# Mutations in a minibinder against the putative methyltransferase YcgJ

The target is the bacterial putative methyltransferase YcgJ.

Target sequence: MTAIYDRIGIGYARQRRPDSRIARTIHDALGDARHVLNVGAGTGSYEPGDRTVTALEPSAEMIGQRPPEAAQACQGTAEAMPFADDRFDAAMAILTVHHWADLEAGLREMRRVAMGPLVILSFDPQSLYFWLADYIPDIIALDQPVMPKIETFEAILGPCEVKAVPVPHDCTDGFLGAYWQRPHAYLDPQVRASISTFAKLDTIADALAKLEQDIGSGDWQARHGHLMELENLDVGYRLVVAQPISKNE

Starting binder sequence: MKEIREMQQQELFEVAKSLGLSAQEFTDIIKRLRRENPGATYDEILEKLKDEIEKIRKERGEQ

Co-folded model of the target and the binder:
Amino acid sequence: MTAIYDRIGIGYARQRRPDSRIARTIHDALGDARHVLNVGAGTGSYEPGDRTVTALEPSAEMIGQRPPEAAQACQGTAEAMPFADDRFDAAMAILTVHHWADLEAGLREMRRVAMGPLVILSFDPQSLYFWLADYIPDIIALDQPVMPKIETFEAILGPCEVKAVPVPHDCTDGFLGAYWQRPHAYLDPQVRASISTFAKLDTIADALAKLEQDIGSGDWQARHGHLMELENLDVGYRLVVAQPISKNE
Amino acid sequence: MKEIREMQQQELFEVAKSLGLSAQEFTDIIKRLRRENPGATYDEILEKLKDEIEKIRKERGEQ
Repeated sequence: MTAIYDRIGIGYARQRRPDSRIARTIHDALGDARHVLNVGAGTGSYEPGDRTVTALEPSAEMIGQRPPEAAQACQGTAEAMPFADDRFDAAMAILTVHHWADLEAGLREMRRVAMGPLVILSFDPQSLYFWLADYIPDIIALDQPVMPKIETFEAILGPCEVKAVPVPHDCTDGFLGAYWQRPHAYLDPQVRASISTFAKLDTIADALAKLEQDIGSGDWQARHGHLMELENLDVGYRLVVAQPISKNE
Repeated sequence: MKEIREMQQQELFEVAKSLGLSAQEFTDIIKRLRRENPGATYDEILEKLKDEIEKIRKERGEQ
């Protein structure tokens, strides 16, 4: 049976292009690491181009959609990585840990294979600020069981640096929060098809009709127009950076 | 002249700007109110936001 990401992956690469500003935040957190593992790599959209990257991705469809400039990909899961201890200088996992069957196993494998920082971009469901949830409250209900709390990363990995990652108003990567200043984008089925949360939603036609009505009448602007003056917005995305545990000083 | 009690968020934002708040500062007030009131609807947050803007207006001496 084709996994859901295998089937939606055909159009996924067109909608999910890396945003250079978010990429810089991720790449800065990798520091001087020269050999980086990208876990749950997908099409490789945030892989740094200035160092050696190895990609780990379970979906054959996503691997097949990787562009020529993407790193070499190994098919496999986060929970049982086919790499030796300390093989990599750092590891990254970008908008992917919520897909893992066993989060703790995947995080411990990242720690095992990487000598330096672990850099994870994830959505914190407890930090959600995003008007779309007013139209489609089930977005929150669907995300809570699969999106790890920030505390879970710290419980498994030890102390973490946690940083808000604001979403630029013209963000080029079409993830769930990307269109916070572009409400009409959510009316486009092609946009929604690239967002995994929408694949899980049933009966949203009434909510989308309400959004369309509010855009056309000016009610969306009357409620949320202050957002049009912002260059970026923190909608709940977090960069979690876990350093290796230091020896006693 | 429309009273604060009758305003939507965009109109409140125009009042906040006249009191010297930036768009980010206004948005940060909304984010705080939502964090403090999990599960609150837009309209419930709007009523609290009206209270916040009125408090700021009194502290900064009117509009």

All structures and mutation effects described here come from computation, and none has been measured in an experiment.

## Gln10Glu

Gln10Glu, in the binder's first helix, is predicted to be damaging relative to the starting design, which serves as the initial reference. Gln10 forms a backbone-to-backbone hydrogen bond with target Ala222, rests against target Ala222 and Gly225, and hydrogen-bonds to the backbone of target His226. Glu10 keeps the Ala222 interactions but loses the others. Glutamate is nearly the same shape as glutamine but has no amide to donate a hydrogen bond, which probably makes it a poor partner for this stretch of backbone. The mutation is dropped.

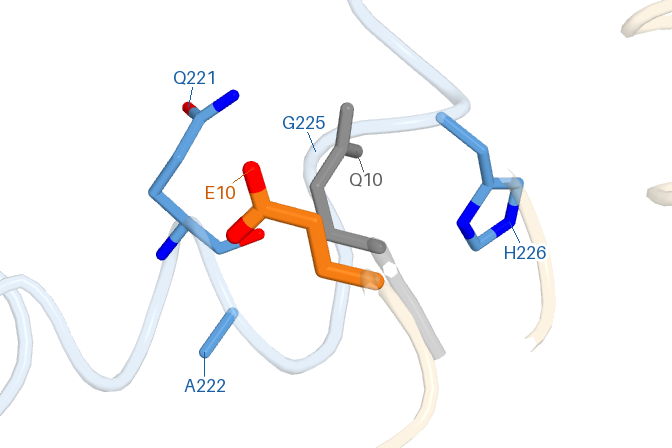
Gln10Glu near target Ala222, Gly225 and His226, with the old side chain in gray, the new one in orange and target residues in blue. These views use one predicted model apiece and draw its polar contacts as dashes; only those that persist from model to model count as bonds in the text.

## Gln24Val

Predicted binding is much weaker with Gln24Val, in the binder's second helix. Gln24 only grazes target Leu230 and Asn232, yet the valine variant cannot be placed reliably on the target. Such light contacts do not explain so large an effect. Valine branches close to the backbone and suits helices less well than glutamine, so a disturbed helix is one possibility. Gln24 stays.

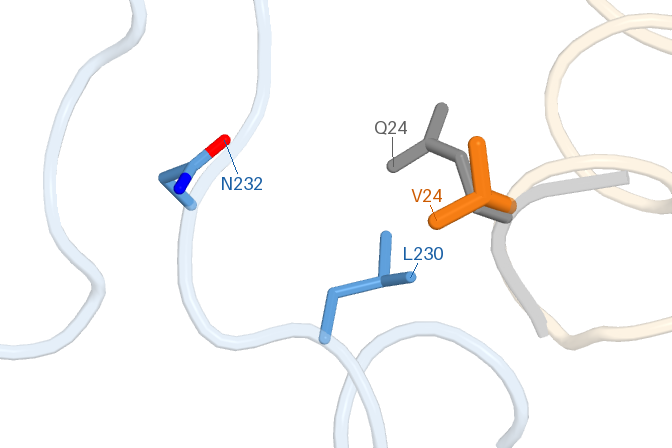
Gln24Val beside target Leu230 and Asn232.

## Lys17Arg

Lys17Arg, a conservative mutation in the first helix, weakens predicted binding. Binder Lys17 forms a salt bridge with target Glu229, and Arg17 does too, so the contacts leave the difference unexplained. The broad guanidinium group may fit less comfortably than lysine's compact amine. The reference keeps lysine.

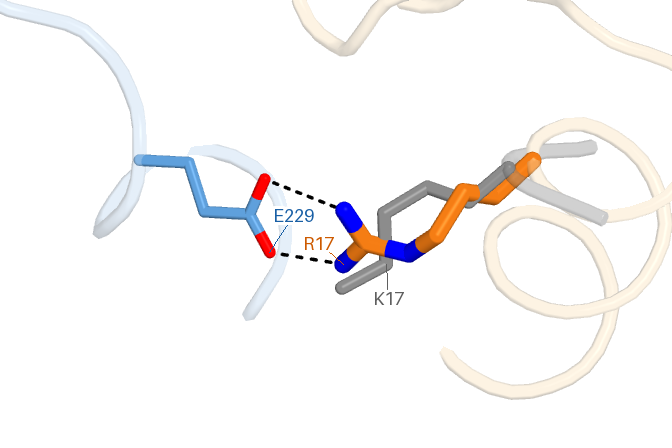
Lys17Arg with target Glu229.

## Gln8Asp

Gln8Asp, in the loop just before the binder's first helix, is predicted to be severely damaging. Gln8 lies against target Ala222, whereas the aspartate variant has no dependable binding pose. Ala222 offers a methyl group and backbone atoms but no countercharge, so bringing a carboxylate close to it may be costly. The variant is set aside.

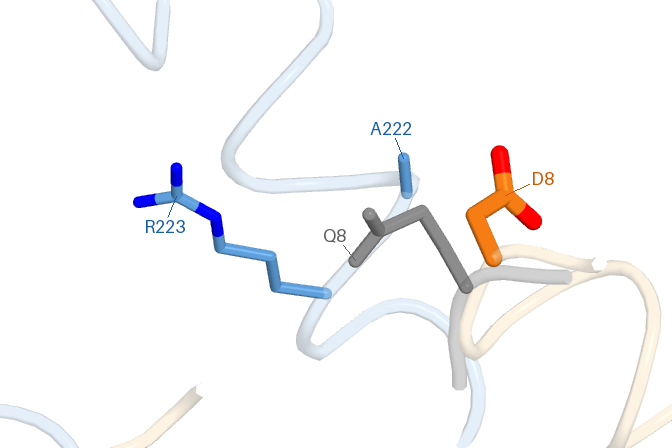
Gln8Asp near target Ala222 and Arg223.

## Phe26Asp

With Phe26Asp in the second helix, predicted binding becomes far weaker. The ring of binder Phe26 sits against target His226, and after the mutation no convincing arrangement of the complex emerges. A small, charged side chain cannot supply the broad surface that suits a histidine ring, and it may also upset the binder's own packing. Phe26 is retained.

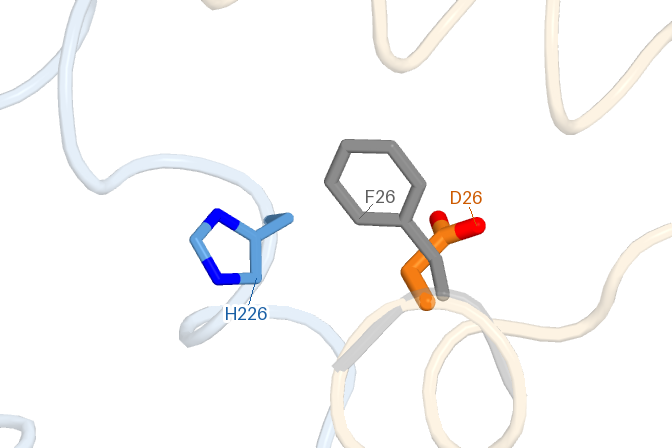
Phe26Asp beside target His226, with the variant laid onto the reference pose.

## Gln8Leu

The loop mutation Gln8Leu is predicted to be damaging. Leu8 gives up glutamine's contact with target Ala222 and finds no lasting replacement. Elsewhere, binder Gln9 gains a hydrogen bond to target His226, and binder Thr27 loses contact with target Tyr129. Although leucine might seem a natural partner for alanine, this loop position appears better served by a polar amide. The reference is unchanged.

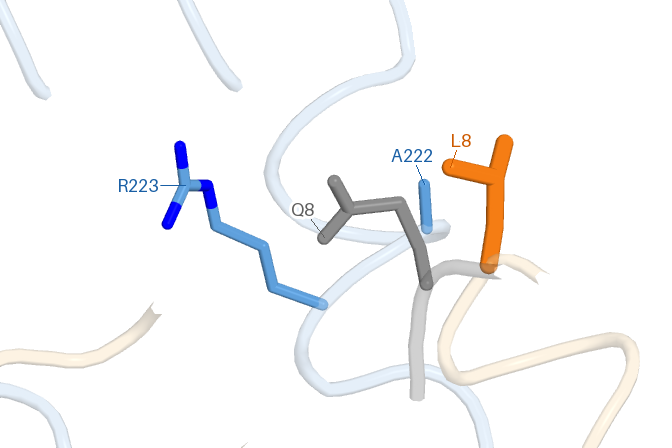
Gln8Leu near target Ala222 and Arg223.

## Gln8Tyr

Gln8Tyr, at the same loop position, gives much weaker predicted binding. Where glutamine meets target Ala222 in a defined complex, tyrosine leaves the placement of the whole binder uncertain. The rigid ring may be too bulky here, though that is hard to judge without a trustworthy pose. Gln8 stays.

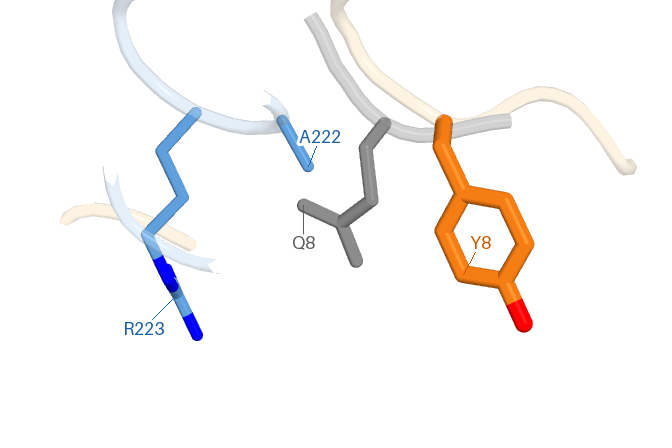
Gln8Tyr near target Ala222 and Arg223.

## Tyr42Thr

In the binder's third helix, Tyr42Thr is predicted to be highly damaging. Tyr42 lies against target Arg223 and His224, while Thr42 loses this packing and hydrogen-bonds to target Asp134 instead. Binder Thr27, Ile30 and Arg34 also stop packing against target Tyr129. A plausible reading is that the aromatic ring covers a patch that threonine is too short to reach, and the new hydrogen bond does not compensate. The mutation is dropped.

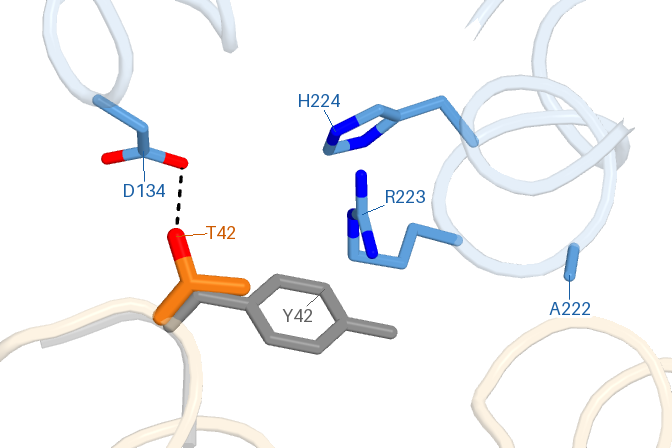
Tyr42Thr among target Asp134, Ala222, Arg223 and His224.

## Lys31Met

In the binder's second helix, Lys31Met is predicted to be advantageous. Lys31 rests against target Tyr129, forms a salt bridge with target Asp234 and hydrogen-bonds to that residue's backbone. Met31 merely brushes Tyr129 and Asp234, and binder Thr27, Ile30 and Arg34 lose their packing against Tyr129 as well.

These losses do not explain a gain. Perhaps lysine's polar interactions fail to repay the cost of stripping water from its charge, a cost that neutral, helix-friendly methionine avoids. The result also suggests that Tyr129 packing is dispensable, which points to the missing ring as the likelier problem in Tyr42Thr. The Lys31Met variant becomes the reference.

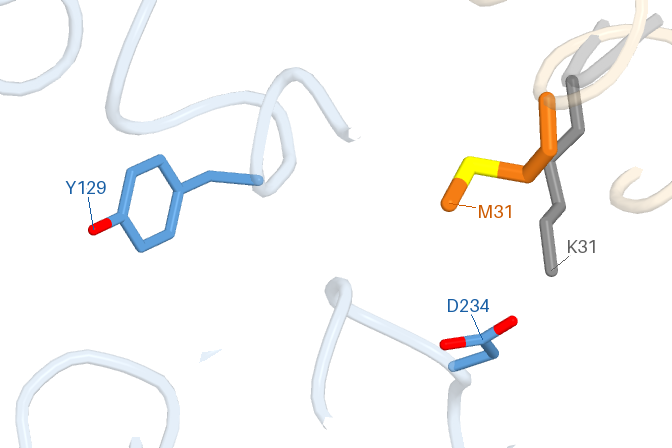
Lys31Met with target Tyr129 and Asp234.

## Gln8Asn

Added to the Lys31Met reference, Gln8Asn is predicted to be tolerated, with binding essentially unchanged. In this reference, binder Gln8 makes only glancing contact with target Ala222 and Arg223, and Asn8 likewise skims Ala222. Set beside aspartate, leucine and tyrosine, this suggests that the loop prefers a neutral amide of either length, although those variants are built on the starting design. With no clear gain, the mutation is not carried forward.

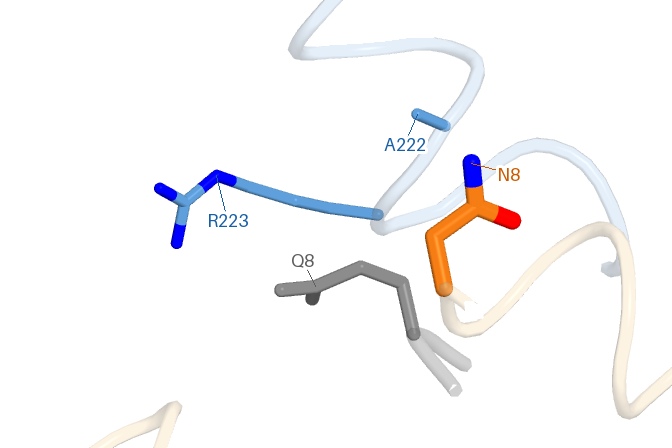
Gln8Asn near target Ala222 and Arg223.

## Gln10Glu with Lys31Met in place

Gln10Glu weakens predicted binding on this reference too. As before, Glu10 preserves the backbone hydrogen bond and packing with target Ala222, but loses the contact with target Gly225 and the hydrogen bond to the backbone of target His226. A new contact between binder Ala23 and target Glu229 does not make up the difference. The same pattern in both backgrounds supports a role for the amide as a hydrogen-bond donor. Gln10 is retained.

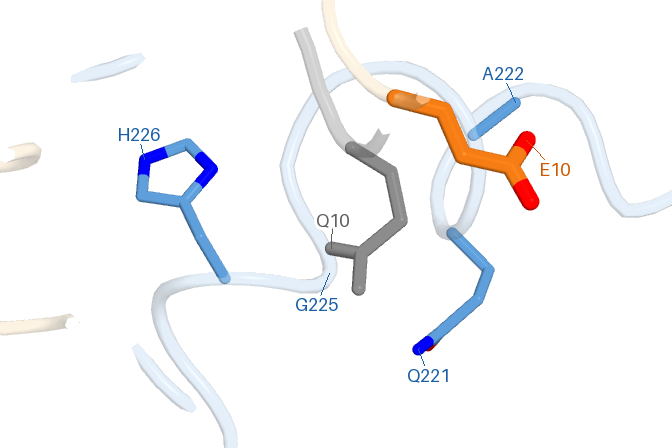
Gln10Glu near target Gln221, Ala222, Gly225 and His226.

## Gln9Arg

Gln9Arg, at the start of the first helix, is predicted to be damaging. Binder Gln9 lies against target Arg223 and hydrogen-bonds to its backbone, whereas Arg9 keeps just the packing. Further away, binder Arg34 trades its salt bridge with target Asp134 for a hydrogen bond to the backbone of target Leu128, and binder Tyr42 loses contact with target His224. A long, positive side chain next to Arg223 may cause repulsion or crowding that spreads through the interface. The variant is set aside.

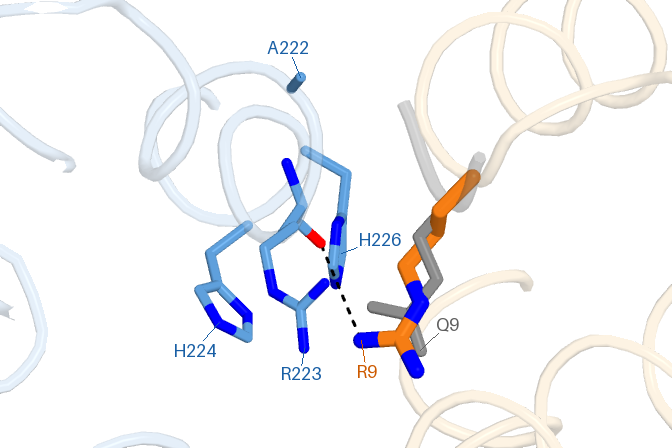
Gln9Arg among target Ala222, Arg223, His224 and His226.

## Ala23Ile

Predicted binding is weaker with Ala23Ile, in the second helix. Binder Ala23 sits against target Leu230. The variant adopts a different pose, in which Ile23 meets target Pro58, Gln75, Gly76 and Thr77. The move suggests that the original site has little room for a larger, branched side chain, and the new contacts are no evidence of a better site. Ala23 stays.

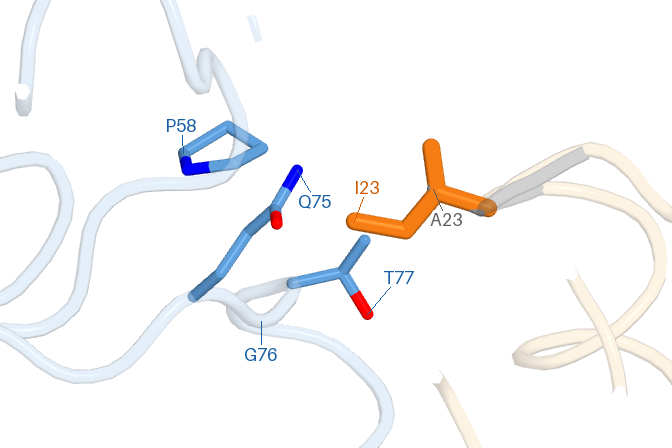
Ala23Ile near target Pro58, Gln75, Gly76 and Thr77, with the reference binder laid onto the new pose.

## Gln9Ala

Gln9Ala, at the start of the first helix, makes predicted binding stronger. The packing and hydrogen bond between Gln9 and target Arg223 disappear, and Ala9 only lightly touches target Ala222, Arg223 and His226. Meanwhile, binder Gln8 settles back against Ala222. Alanine is small and favors helices, so it may let this end of the binder seat more closely. Both alanine and arginine lose the hydrogen bond, so their opposite outcomes more likely reflect size or charge. The reference now carries Gln9Ala and Lys31Met.

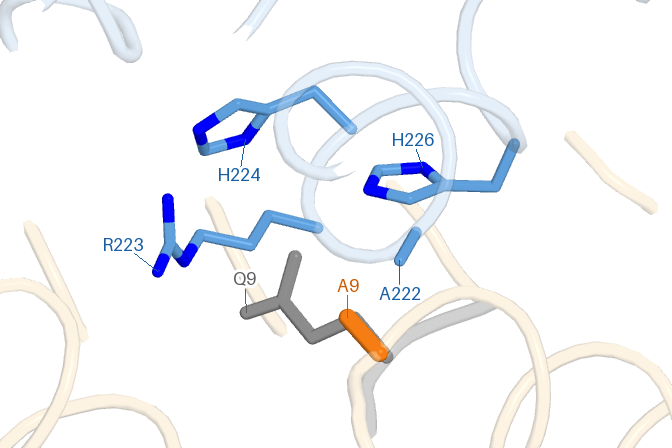
Gln9Ala among target Ala222, Arg223, His224 and His226.

## Phe26Leu

Against this reference, Phe26Leu in the second helix is predicted to be damaging. Leu26 still contacts target His226, as phenylalanine does, but the surrounding interface shifts. Binder Gln8 loses its packing against target Ala222, and binder Gln10 loses its backbone hydrogen bond with Ala222 and its contact with target Gly225. In exchange, binder Ala23 reaches target Glu229, and binder Tyr42 hydrogen-bonds to the backbone of target Arg223. Together with Phe26Asp, this suggests that a nonpolar side chain does part of the job, while the full ring helps position the binder. The mutation is dropped.

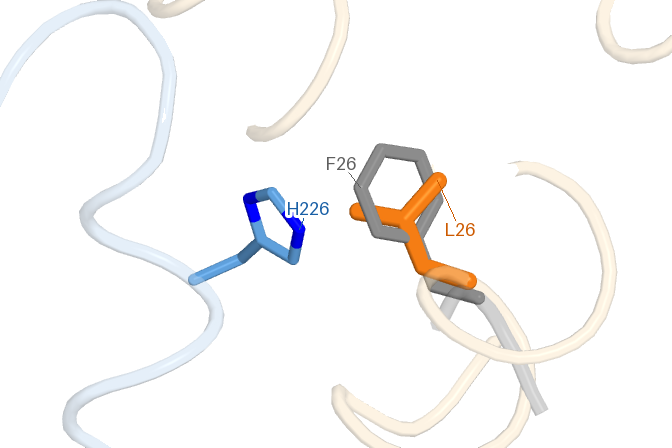
Phe26Leu beside target His226.

## The final design

The best design combines Gln9Ala and Lys31Met. Its predicted binding is much stronger than that of the starting design, and its interface is modelled with confidence.

Final binder sequence: MKEIREMQAQELFEVAKSLGLSAQEFTDIIMRLRRENPGATYDEILEKLKDEIEKIRKERGEQ

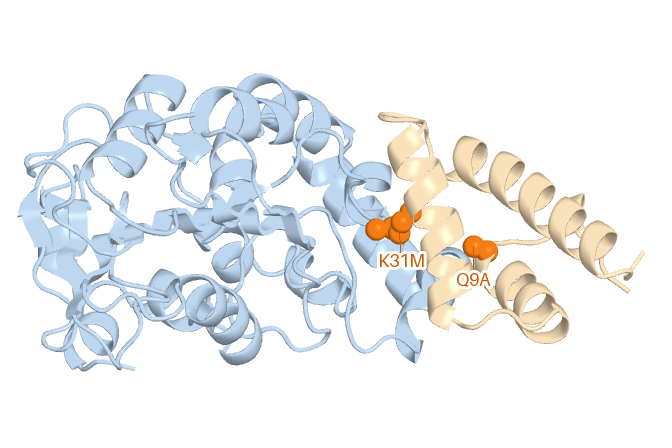
The whole final complex, with the target in pale blue, the binder in pale orange and the changed side chains, Ala9 and Met31, as orange spheres.

## What YcgJ wants from a binder

The predictions favor a binder that covers the target's helical surface from Ala222 to Glu229, along with the adjoining Leu230. Binder Phe13, Phe26 and Ile30 gather around target His226, and binder Tyr42 lies against target Asp134, Arg223 and His224. Aromatic rings are preferred over the smaller replacements tried at positions 26 and 42. Binder Ala23 is close to target Leu230 before mutation, and Gln24 and Thr27 pack against it in the final design.

The favored polar groups on the binder are a glutamine at position 10 to reach the backbone of target His226, and a lysine at position 17 to pair with target Glu229. Binder Arg34 adds a salt bridge with target Asp134, although its role, like those of Phe13, Thr27 and Ile30, rests on modelled contacts alone. Around this core, the predictions favor a neutral amide at binder position 8, alanine at 9 and methionine at 31. The last two improve predicted binding even while giving up direct polar contacts.

The changes to avoid, according to the predictions, are negative charge at binder positions 8, 10 and 26, arginine at 9 and 17, large hydrophobic or aromatic side chains at 8, side chains branched near the backbone at 23 and 24, and loss of the ring at 26 or 42.